Substitutions in a nanobody designed against YhcF

The target was the bacterial GntR-family transcriptional regulator YhcF, with this sequence: MKIEFDEKRPIYLQIMKAIKQEIATANLKKGDKLPSVREMAEILKVNPNTVQRAYQELEREQITYTQRGMGTFITNDVQKLKSLKKEMAIELVTFFVNEIKNLGFKTEEIIEIVKESLEREVK

The starting nanobody, numbered sequentially along its chain, was: QVKLEESGGGSVQTGGSLRLTCAASGRALSRYNMGWFRQAPGKEREFVSGILSTGSPIGYADSVKGRFTISRDNAKNTVDLQMNSLKPEDTAIYYCAAISLLTVSFSPESFRYWGQGTQVTVSS

A model of the two together, with the target as the first chain:
């Protein structure tokens, strides 16, 4: 089990993020069935009510859908799934930019920091 | 990426037993739900058994219930299929496969990572 939750942040949001990340990396595909609320709670070692809330929010965002008596599935809307990866990247970049500007870095400095960091990852 | 390798196949007479082992490398199996599938000559690959990352079995094909037992050992990075009371109808290539622990879609089309398979032959 490699999913560790930050107890200082809502667990259901972290469950949603984990599912979205698996979609973005194509480890979950359109039409795939999610575990039941009870099964997912066992897998993640979290309260079933927390899983239920995460599933409700994913469905509200149209990332999943529920078929009565059959369970919850990843949407078949391919364009929704493609846009999800981009939306997640934009959220990360927005958070990073806001945080590093608060440290007083200018745009060119930020670009250089990112470039150096990416080069260390590759090298 | 996880790499899977099956072992333990072979020839056995009706009523015999075999134990298949799927060993993983590259990534820990605790990150995956696992399945065993089989493919007989001229037939489509079919689900045999599945197991959650927690070690709880998800299910067995009706044709193997009561005879086959799936188990996993995350510390050894293996998944086993104990096959008892084997029948000629169990003759097939057996594959282990891995899927995200966040799905229970146990059709062959849903699984991302596959082993090369091991032959099981059950003679009359």
């Amino acid at each position: 089990m490699k999913i560790e939750f930050d107890e200082k942040r809502p667990i259901y949001l972290q469950i949603m993020k984990a599912i979205k990340q698996e979609i973005a990396t194509a480890n979950l595909k359109k039409g795939d069935k999610l575990p039941s609320v009870r099964e997912m709670a066992e897998i993640l070692k979290v309260n079933p009510n927390t899983v239920q809330r995460a599933y409700q929010e994913l469905e509200r965002e149209q990332i999943t859908y529920t078929q009565r008596g059959m369970g919850t599935f990843i949407t078949n809307d391919v364009q929704k799934l493609k846009s999800l990866k981009k939306e997640m990247a934009i959220e990360l970049v927005t958070f990073f930019v806001n945080e590093i500007k608060n440290l007083g870095f200018k745009t060119e400095e930020i670009i250089e920091i990112v470039k150096e960091s990416l080069e260390r990852e590759v090298k | 990426q996880v790499k899977l390798e099956e072992s333990g196949g072979g020839s056995v007479q009706t009523g015999g037993s075999l134990r298949l082992t799927c060993a993983a490398s590259g990534r820990a199996l605790s990150r995956y739900n696992m399945g065993w599938f089989r493919q007989a000559p001229g037939k489509e690959r079919e689900f045999v058994s599945g197991i959650l990352s927690t070690g709880s079995p998800i299910g067995y094909a009706d044709s193997v219930k009561g005879r086959f037992t799936i188990s996993r050992d995350n510390a050894k990075n293996t998944v086993d299929l104990q096959m008892n009371s084997l029948k000629p109808e169990d003759t097939a290539i057996y594959y282990c496969a891995a899927i995200s622990l966040l799905t229970v879609s146990f059709s062959p089309e849903s699984f991302r990572y596959w082993g090369q398979g091991t032959q099981v032959t059950v003679s009359s």

Every structure and every effect on binding was predicted by computer, and none was measured.

The first mutant carried L52I, in the nanobody's CDR2 loop, where the leucine had no lasting contact with the target. Computed binding stayed about level, so the starting sequence remained the working design. The isoleucine only grazed target E42 and I43, while the nanobody's T54 lost its packing against I43.

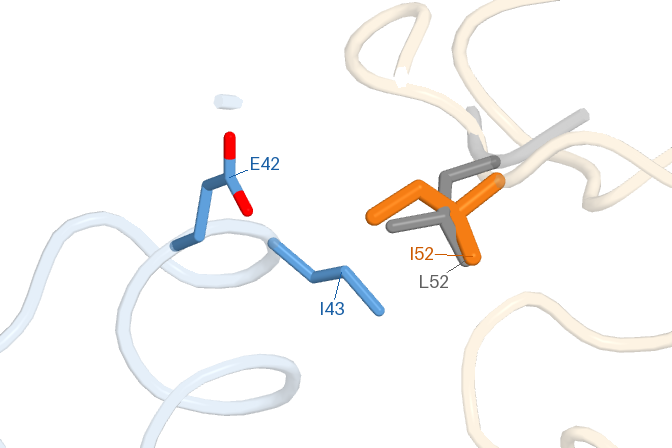
L52I is shown with the old side chain in gray, the new one in orange, and target E42 and I43 in blue. Dashes in these pictures mark polar contacts in a single prediction; the description keeps to bonds found in a majority of the models.

Next came S30N in CDR1, at a serine that just brushed target M1. The modelled interaction was essentially unchanged, and the serine stayed. The asparagine found no steady partner, which suggests that this position contributed little.

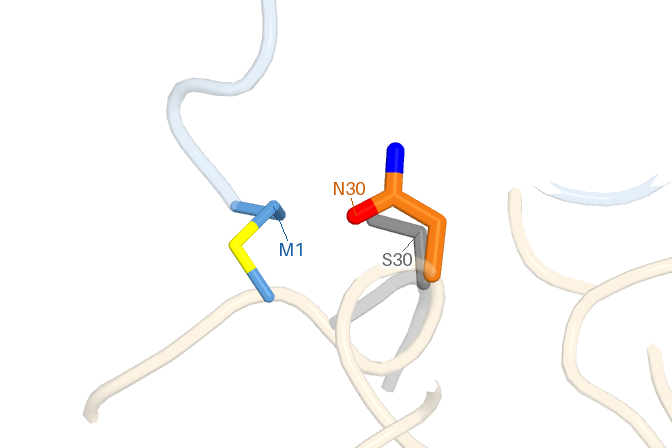
S30N is shown beside target M1.

In CDR3, S105D replaced a serine that lay against target D32 and hydrogen-bonded to the backbone of target K33. The substitution was predicted to weaken binding and was dropped. The mutant could not be placed reliably on the target, but a carboxylate would plausibly be repelled by D32, and it could not donate a hydrogen bond as the hydroxyl could.

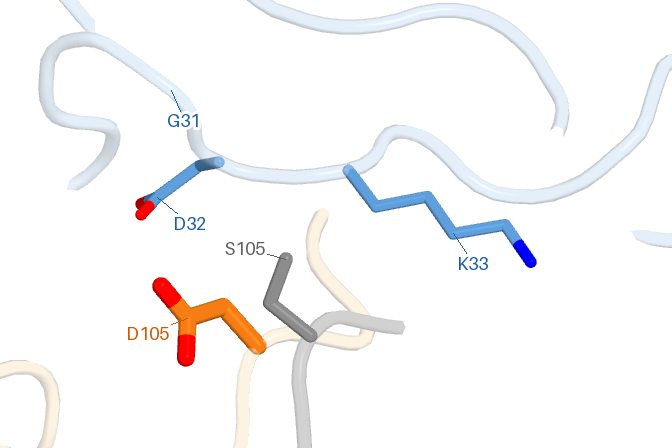
S105D is shown with target G31, D32 and K33.

Back in CDR2, T54K changed a threonine that rested on target E42 and I43. Computed binding went down, and the threonine was kept. No trustworthy complex emerged. Although a lysine might have paired with E42, its long chain may have fitted this helix surface less well than the compact threonine.

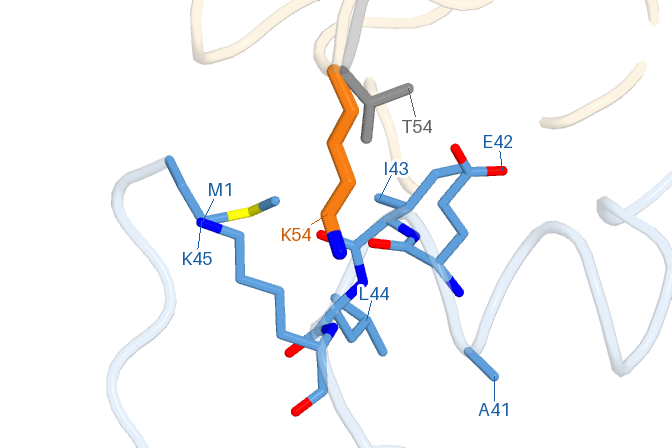
T54K is overlaid on the working design's pose, near target E42, I43 and K45.

L102T altered a CDR3 leucine nestled among target A18, I19, E22, L28 and M40. The result was a predicted loss, so the leucine remained. The mutant's binding mode was uncertain, but a shorter, polar side chain would probably leave this mostly hydrophobic pocket underfilled.

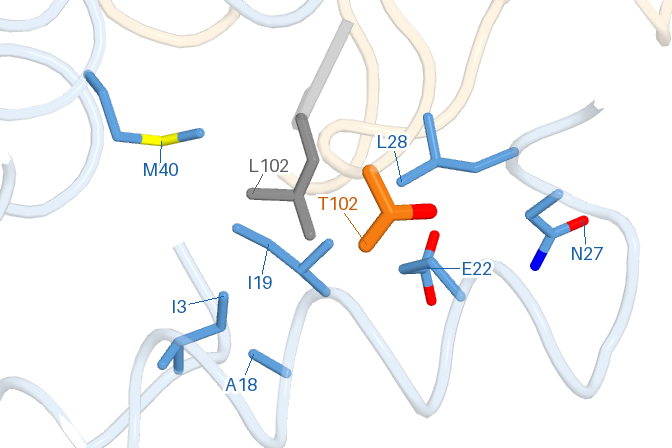
L102T is overlaid on the working design's pose, among target A18, I19, E22, L28 and M40.

With S105R, a positive charge replaced the serine that touched target D32 and bonded to the K33 backbone. This was expected to reduce affinity and was set aside. No dependable structure supported a salt bridge to D32. Since both charges had fared poorly, the serine's small size and hydroxyl seemed to matter more than electrostatics.

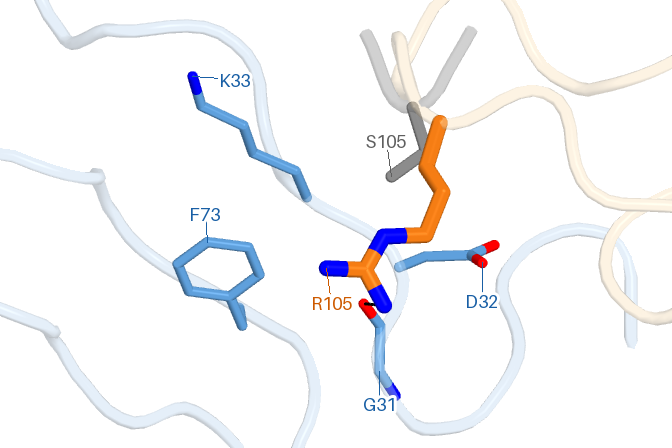
S105R is shown with target G31, D32, K33 and F73.

T103Y put an aromatic ring in CDR3, where threonine leaned on target L28 and hydrogen-bonded to the target's K33 backbone. The modelled interaction got weaker, and the working design stood. The mutant had no well-defined position on the target, perhaps because the ring was too large for the space beside L28.

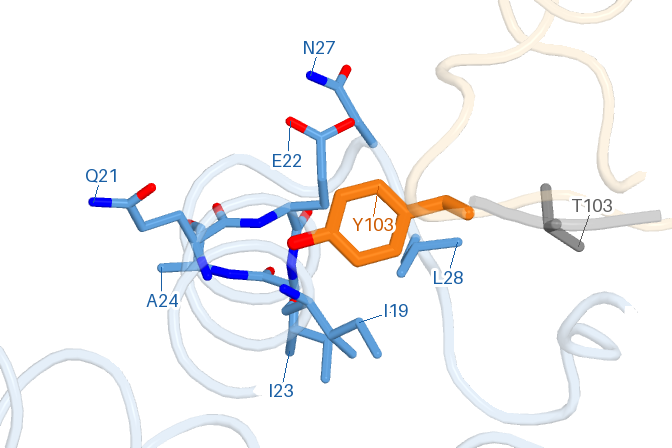
T103Y is overlaid on the working design's pose, near target E22, N27 and L28.

One residue along, V104T changed a valine that shared a main-chain hydrogen bond with target K33 and sat against K33 and P35. Binding was predicted to weaken, so the valine stayed. The new contacts could not be established. Threonine has nearly the shape of valine, so the likely cost was a hydroxyl where a methyl had met nonpolar surface.

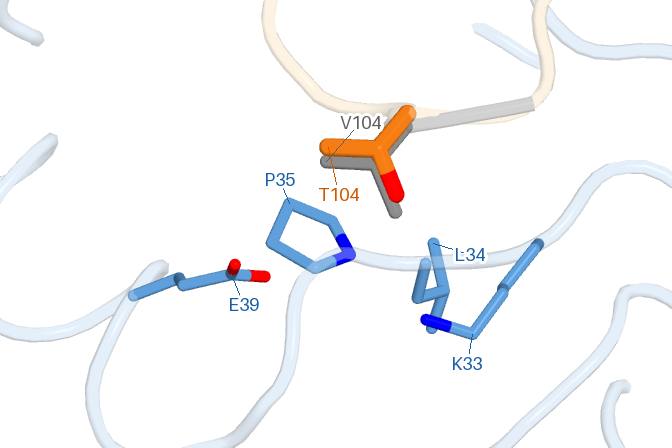
V104T is shown with target K33, L34, P35 and E39.

L101M exchanged one hydrophobic residue for another at a CDR3 position lying on target I43. Computed binding fell, and the substitution was discarded. No convincing arrangement of the two proteins was found. Possibly the branched leucine covered I43 better than a flexible methionine could.

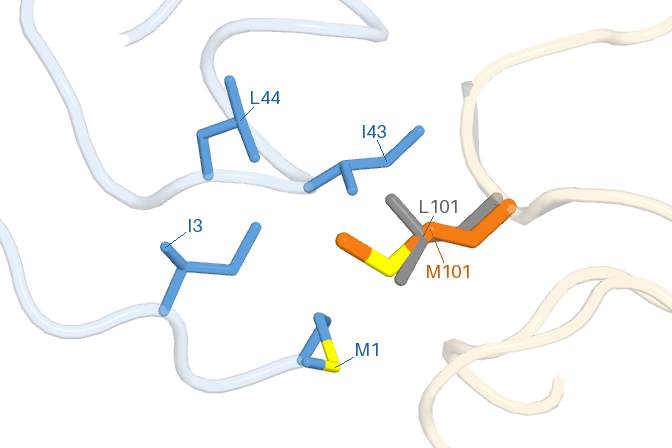
L101M is shown with target M1, I3, I43 and L44.

In CDR1, R31Q replaced an arginine that lay against target K2. This was expected to enhance affinity, and the mutant became the working design. Q31 settled against target M1 and formed a main-chain hydrogen bond with it, while the nanobody's L52 gained contact with target E39. Removing a positive charge beside K2 may have let the loop sit more comfortably at the target's N-terminus.

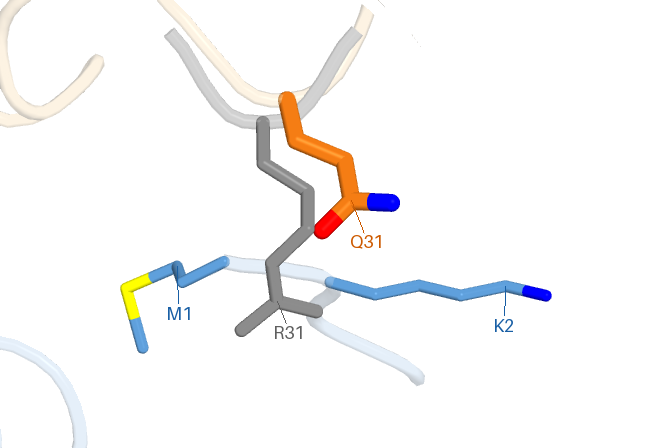
R31Q is shown with target M1 and K2.

On that background, S105Y revisited the serine that met target D32 and the K33 backbone. The predicted loss was large, and the serine was again retained. The bound arrangement was unclear, but tyrosine, like aspartate and arginine, was probably too big, and its hydroxyl would lie too far out to stand in for serine's.

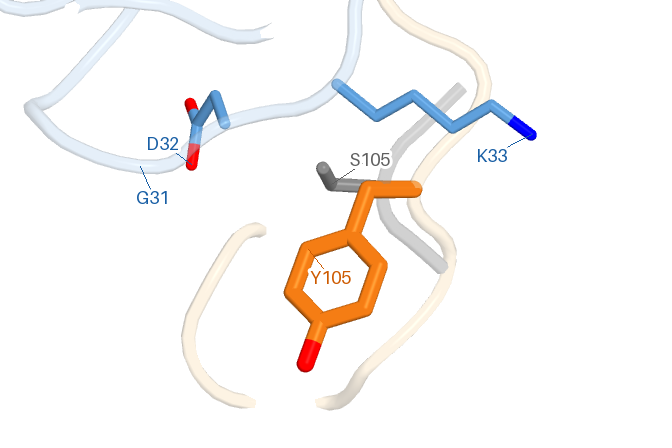
S105Y is shown with target G31, D32 and K33.

N33S shortened a CDR1 asparagine that made only glancing contact with target I43. The modelled interaction got much weaker, so the substitution was not kept. The mutant could not be positioned with any certainty, and so faint an original contact did not explain the size of the effect.

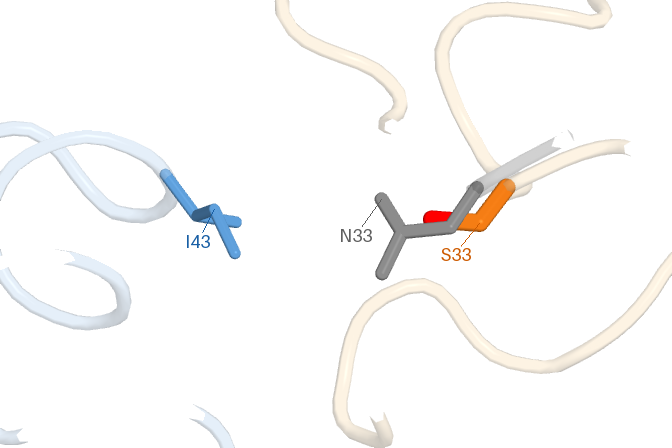
The nanobody's N33S is shown beside target I43.

N33K put a longer, charged side chain in place of that same asparagine at the edge of target I43. Computed binding dropped sharply, and the asparagine stayed. Again there was no reliable complex. With both a smaller and a larger residue disfavored, N33 may have helped to shape the nanobody's own loops.

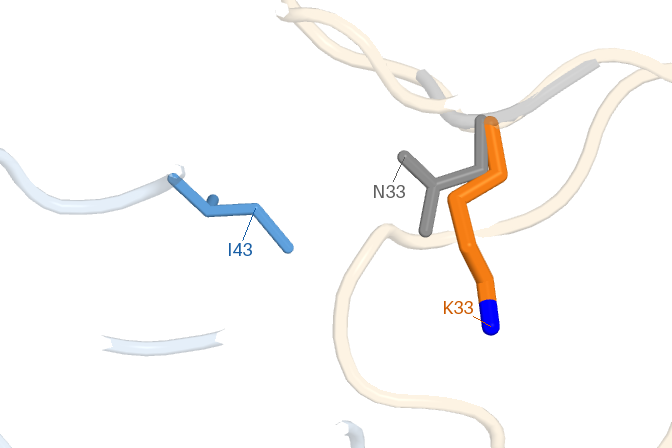
The nanobody's N33K is overlaid on the working design's pose, beside target I43.

E109R reversed the charge of a CDR3 glutamate that lightly touched target K29. Predicted affinity hardly moved, and the working design kept its glutamate. R109 hydrogen-bonded to K29 through its own backbone, a contact that would not require any particular side chain.

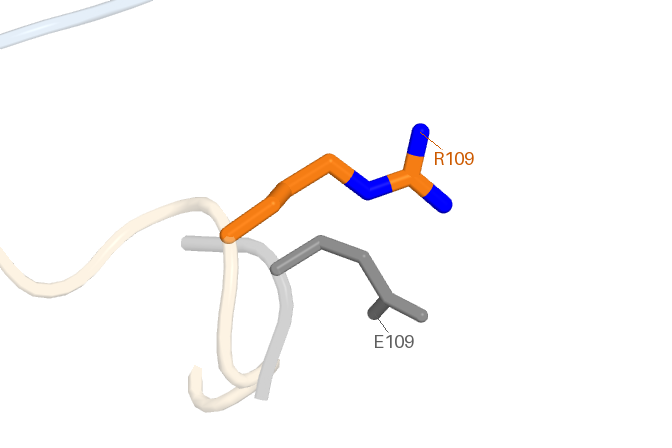
E109R is shown with no target residue near enough to draw.

T54M placed a long, nonpolar side chain where threonine rested on target E42 and I43. It was predicted to weaken binding greatly and was left behind. The mutant's contacts remained unresolved. Taken with T54K, this suggested that the site disfavored long side chains whether or not they were charged.

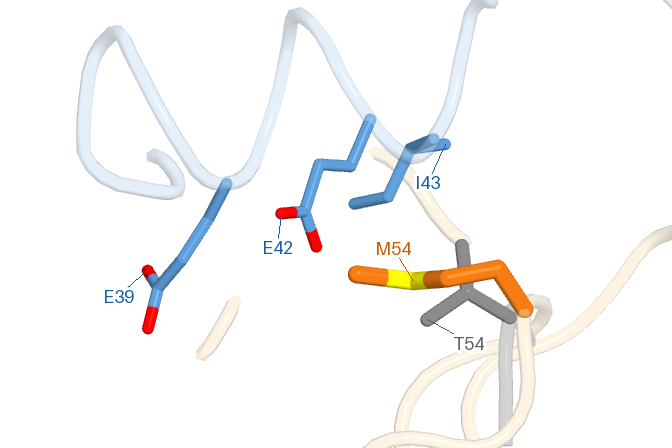
T54M is shown with target E39, E42 and I43.

R112S removed a CDR3 arginine that hydrogen-bonded to target N27. There was no clear predicted gain or loss, and the arginine was retained. The serine merely skimmed target N27 and K29, so the original hydrogen bond was apparently worth little, perhaps because water could replace it.

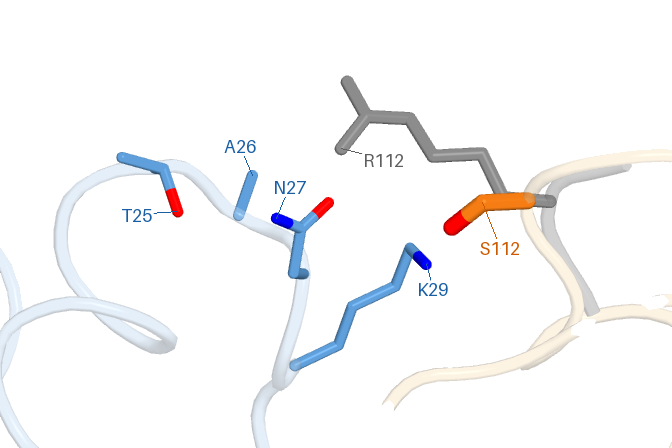
R112S is shown with target T25, A26, N27 and K29.

T103N returned to the threonine that touched target L28 and bonded to the K33 backbone. Computed binding went up markedly, and the substitution joined R31Q in the working design. N103 gave up the K33 bond but kept the L28 contact, hydrogen-bonded to the backbone of target N27, and both touched and hydrogen-bonded to target D32. The neighboring V104 also gained contact with target L34. An amide can donate and accept hydrogen bonds through separate atoms, which probably let it bridge this target loop without tyrosine's bulk.

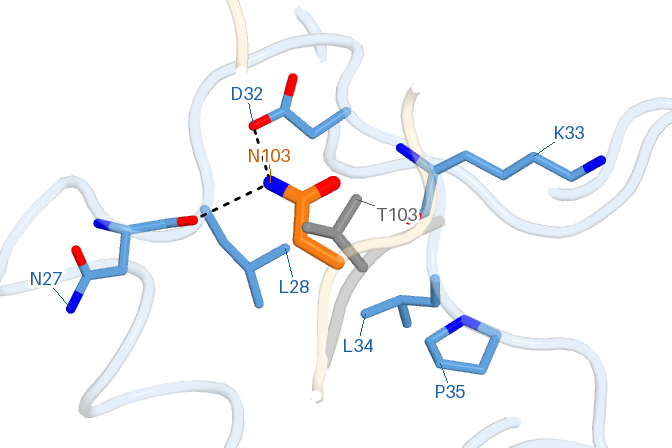
T103N is shown with target N27, L28, D32, K33 and L34.

F111Y added a hydroxyl to a CDR3 phenylalanine that had no consistent contact with the target. It brought a predicted gain and was carried forward. The tyrosine had no steady target partner either, although the nanobody's S56, in CDR2, gained a hydrogen bond to target E42. A subtle shift of the loops was possible, but the contacts at position 111 did not explain the result.

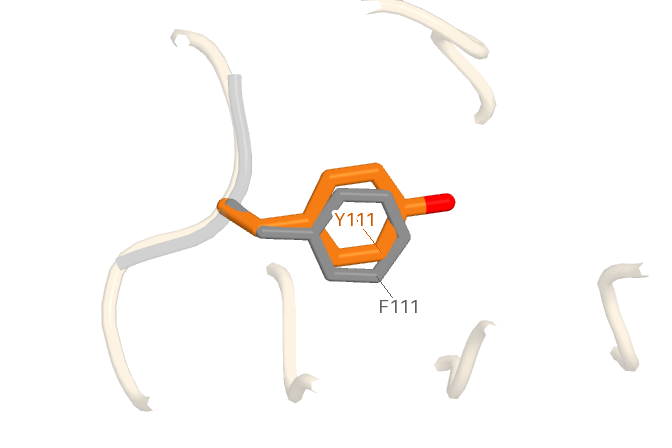
F111Y is shown with no target residue near enough to draw.

The best design overall combined R31Q, T103N and F111Y. Its interface was modelled with confidence, and it was predicted to bind far more strongly than the starting nanobody. Its sequence was: QVKLEESGGGSVQTGGSLRLTCAASGRALSQYNMGWFRQAPGKEREFVSGILSTGSPIGYADSVKGRFTISRDNAKNTVDLQMNSLKPEDTAIYYCAAISLLNVSFSPESYRYWGQGTQVTVSS

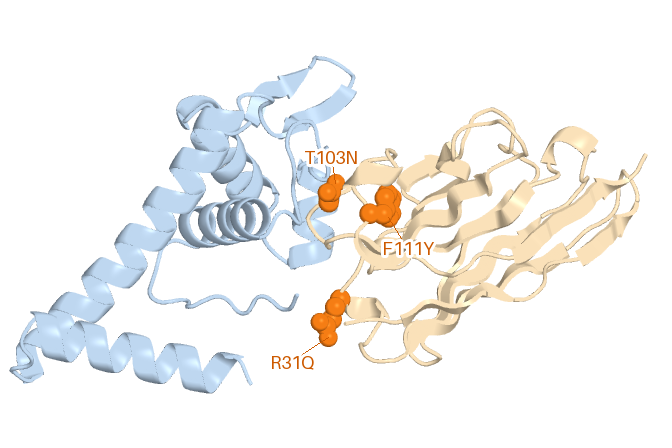
The final complex is shown with the target in pale blue, the nanobody in pale orange, and the substituted side chains as orange spheres.

What, then, did this target want from a binder? The predictions favored an interface carried by CDR3, with branched hydrophobic residues at three positions: L101 on target I43, L102 in the pocket around target A18, I19 and M40, and V104 along target K33 to P35. Beside them, they favored compact hydrogen-bonding residues, with N103 bridging target N27 and D32, and S105 reaching the target's K33 backbone. Around that core, the preferences were a neutral glutamine at 31 next to the target's N-terminus, asparagine at 33, a short threonine at 54 and, for less clear reasons, tyrosine at 111.

Nanobody positions 30, 52, 109 and 112 each tolerated the one substitution tried. The predictions argued against long side chains at 54, an aromatic ring at 103, larger replacements for S105, polar residues at 102 or 104, and even methionine at 101. They also argued against replacing N33, however little of the target it appeared to touch.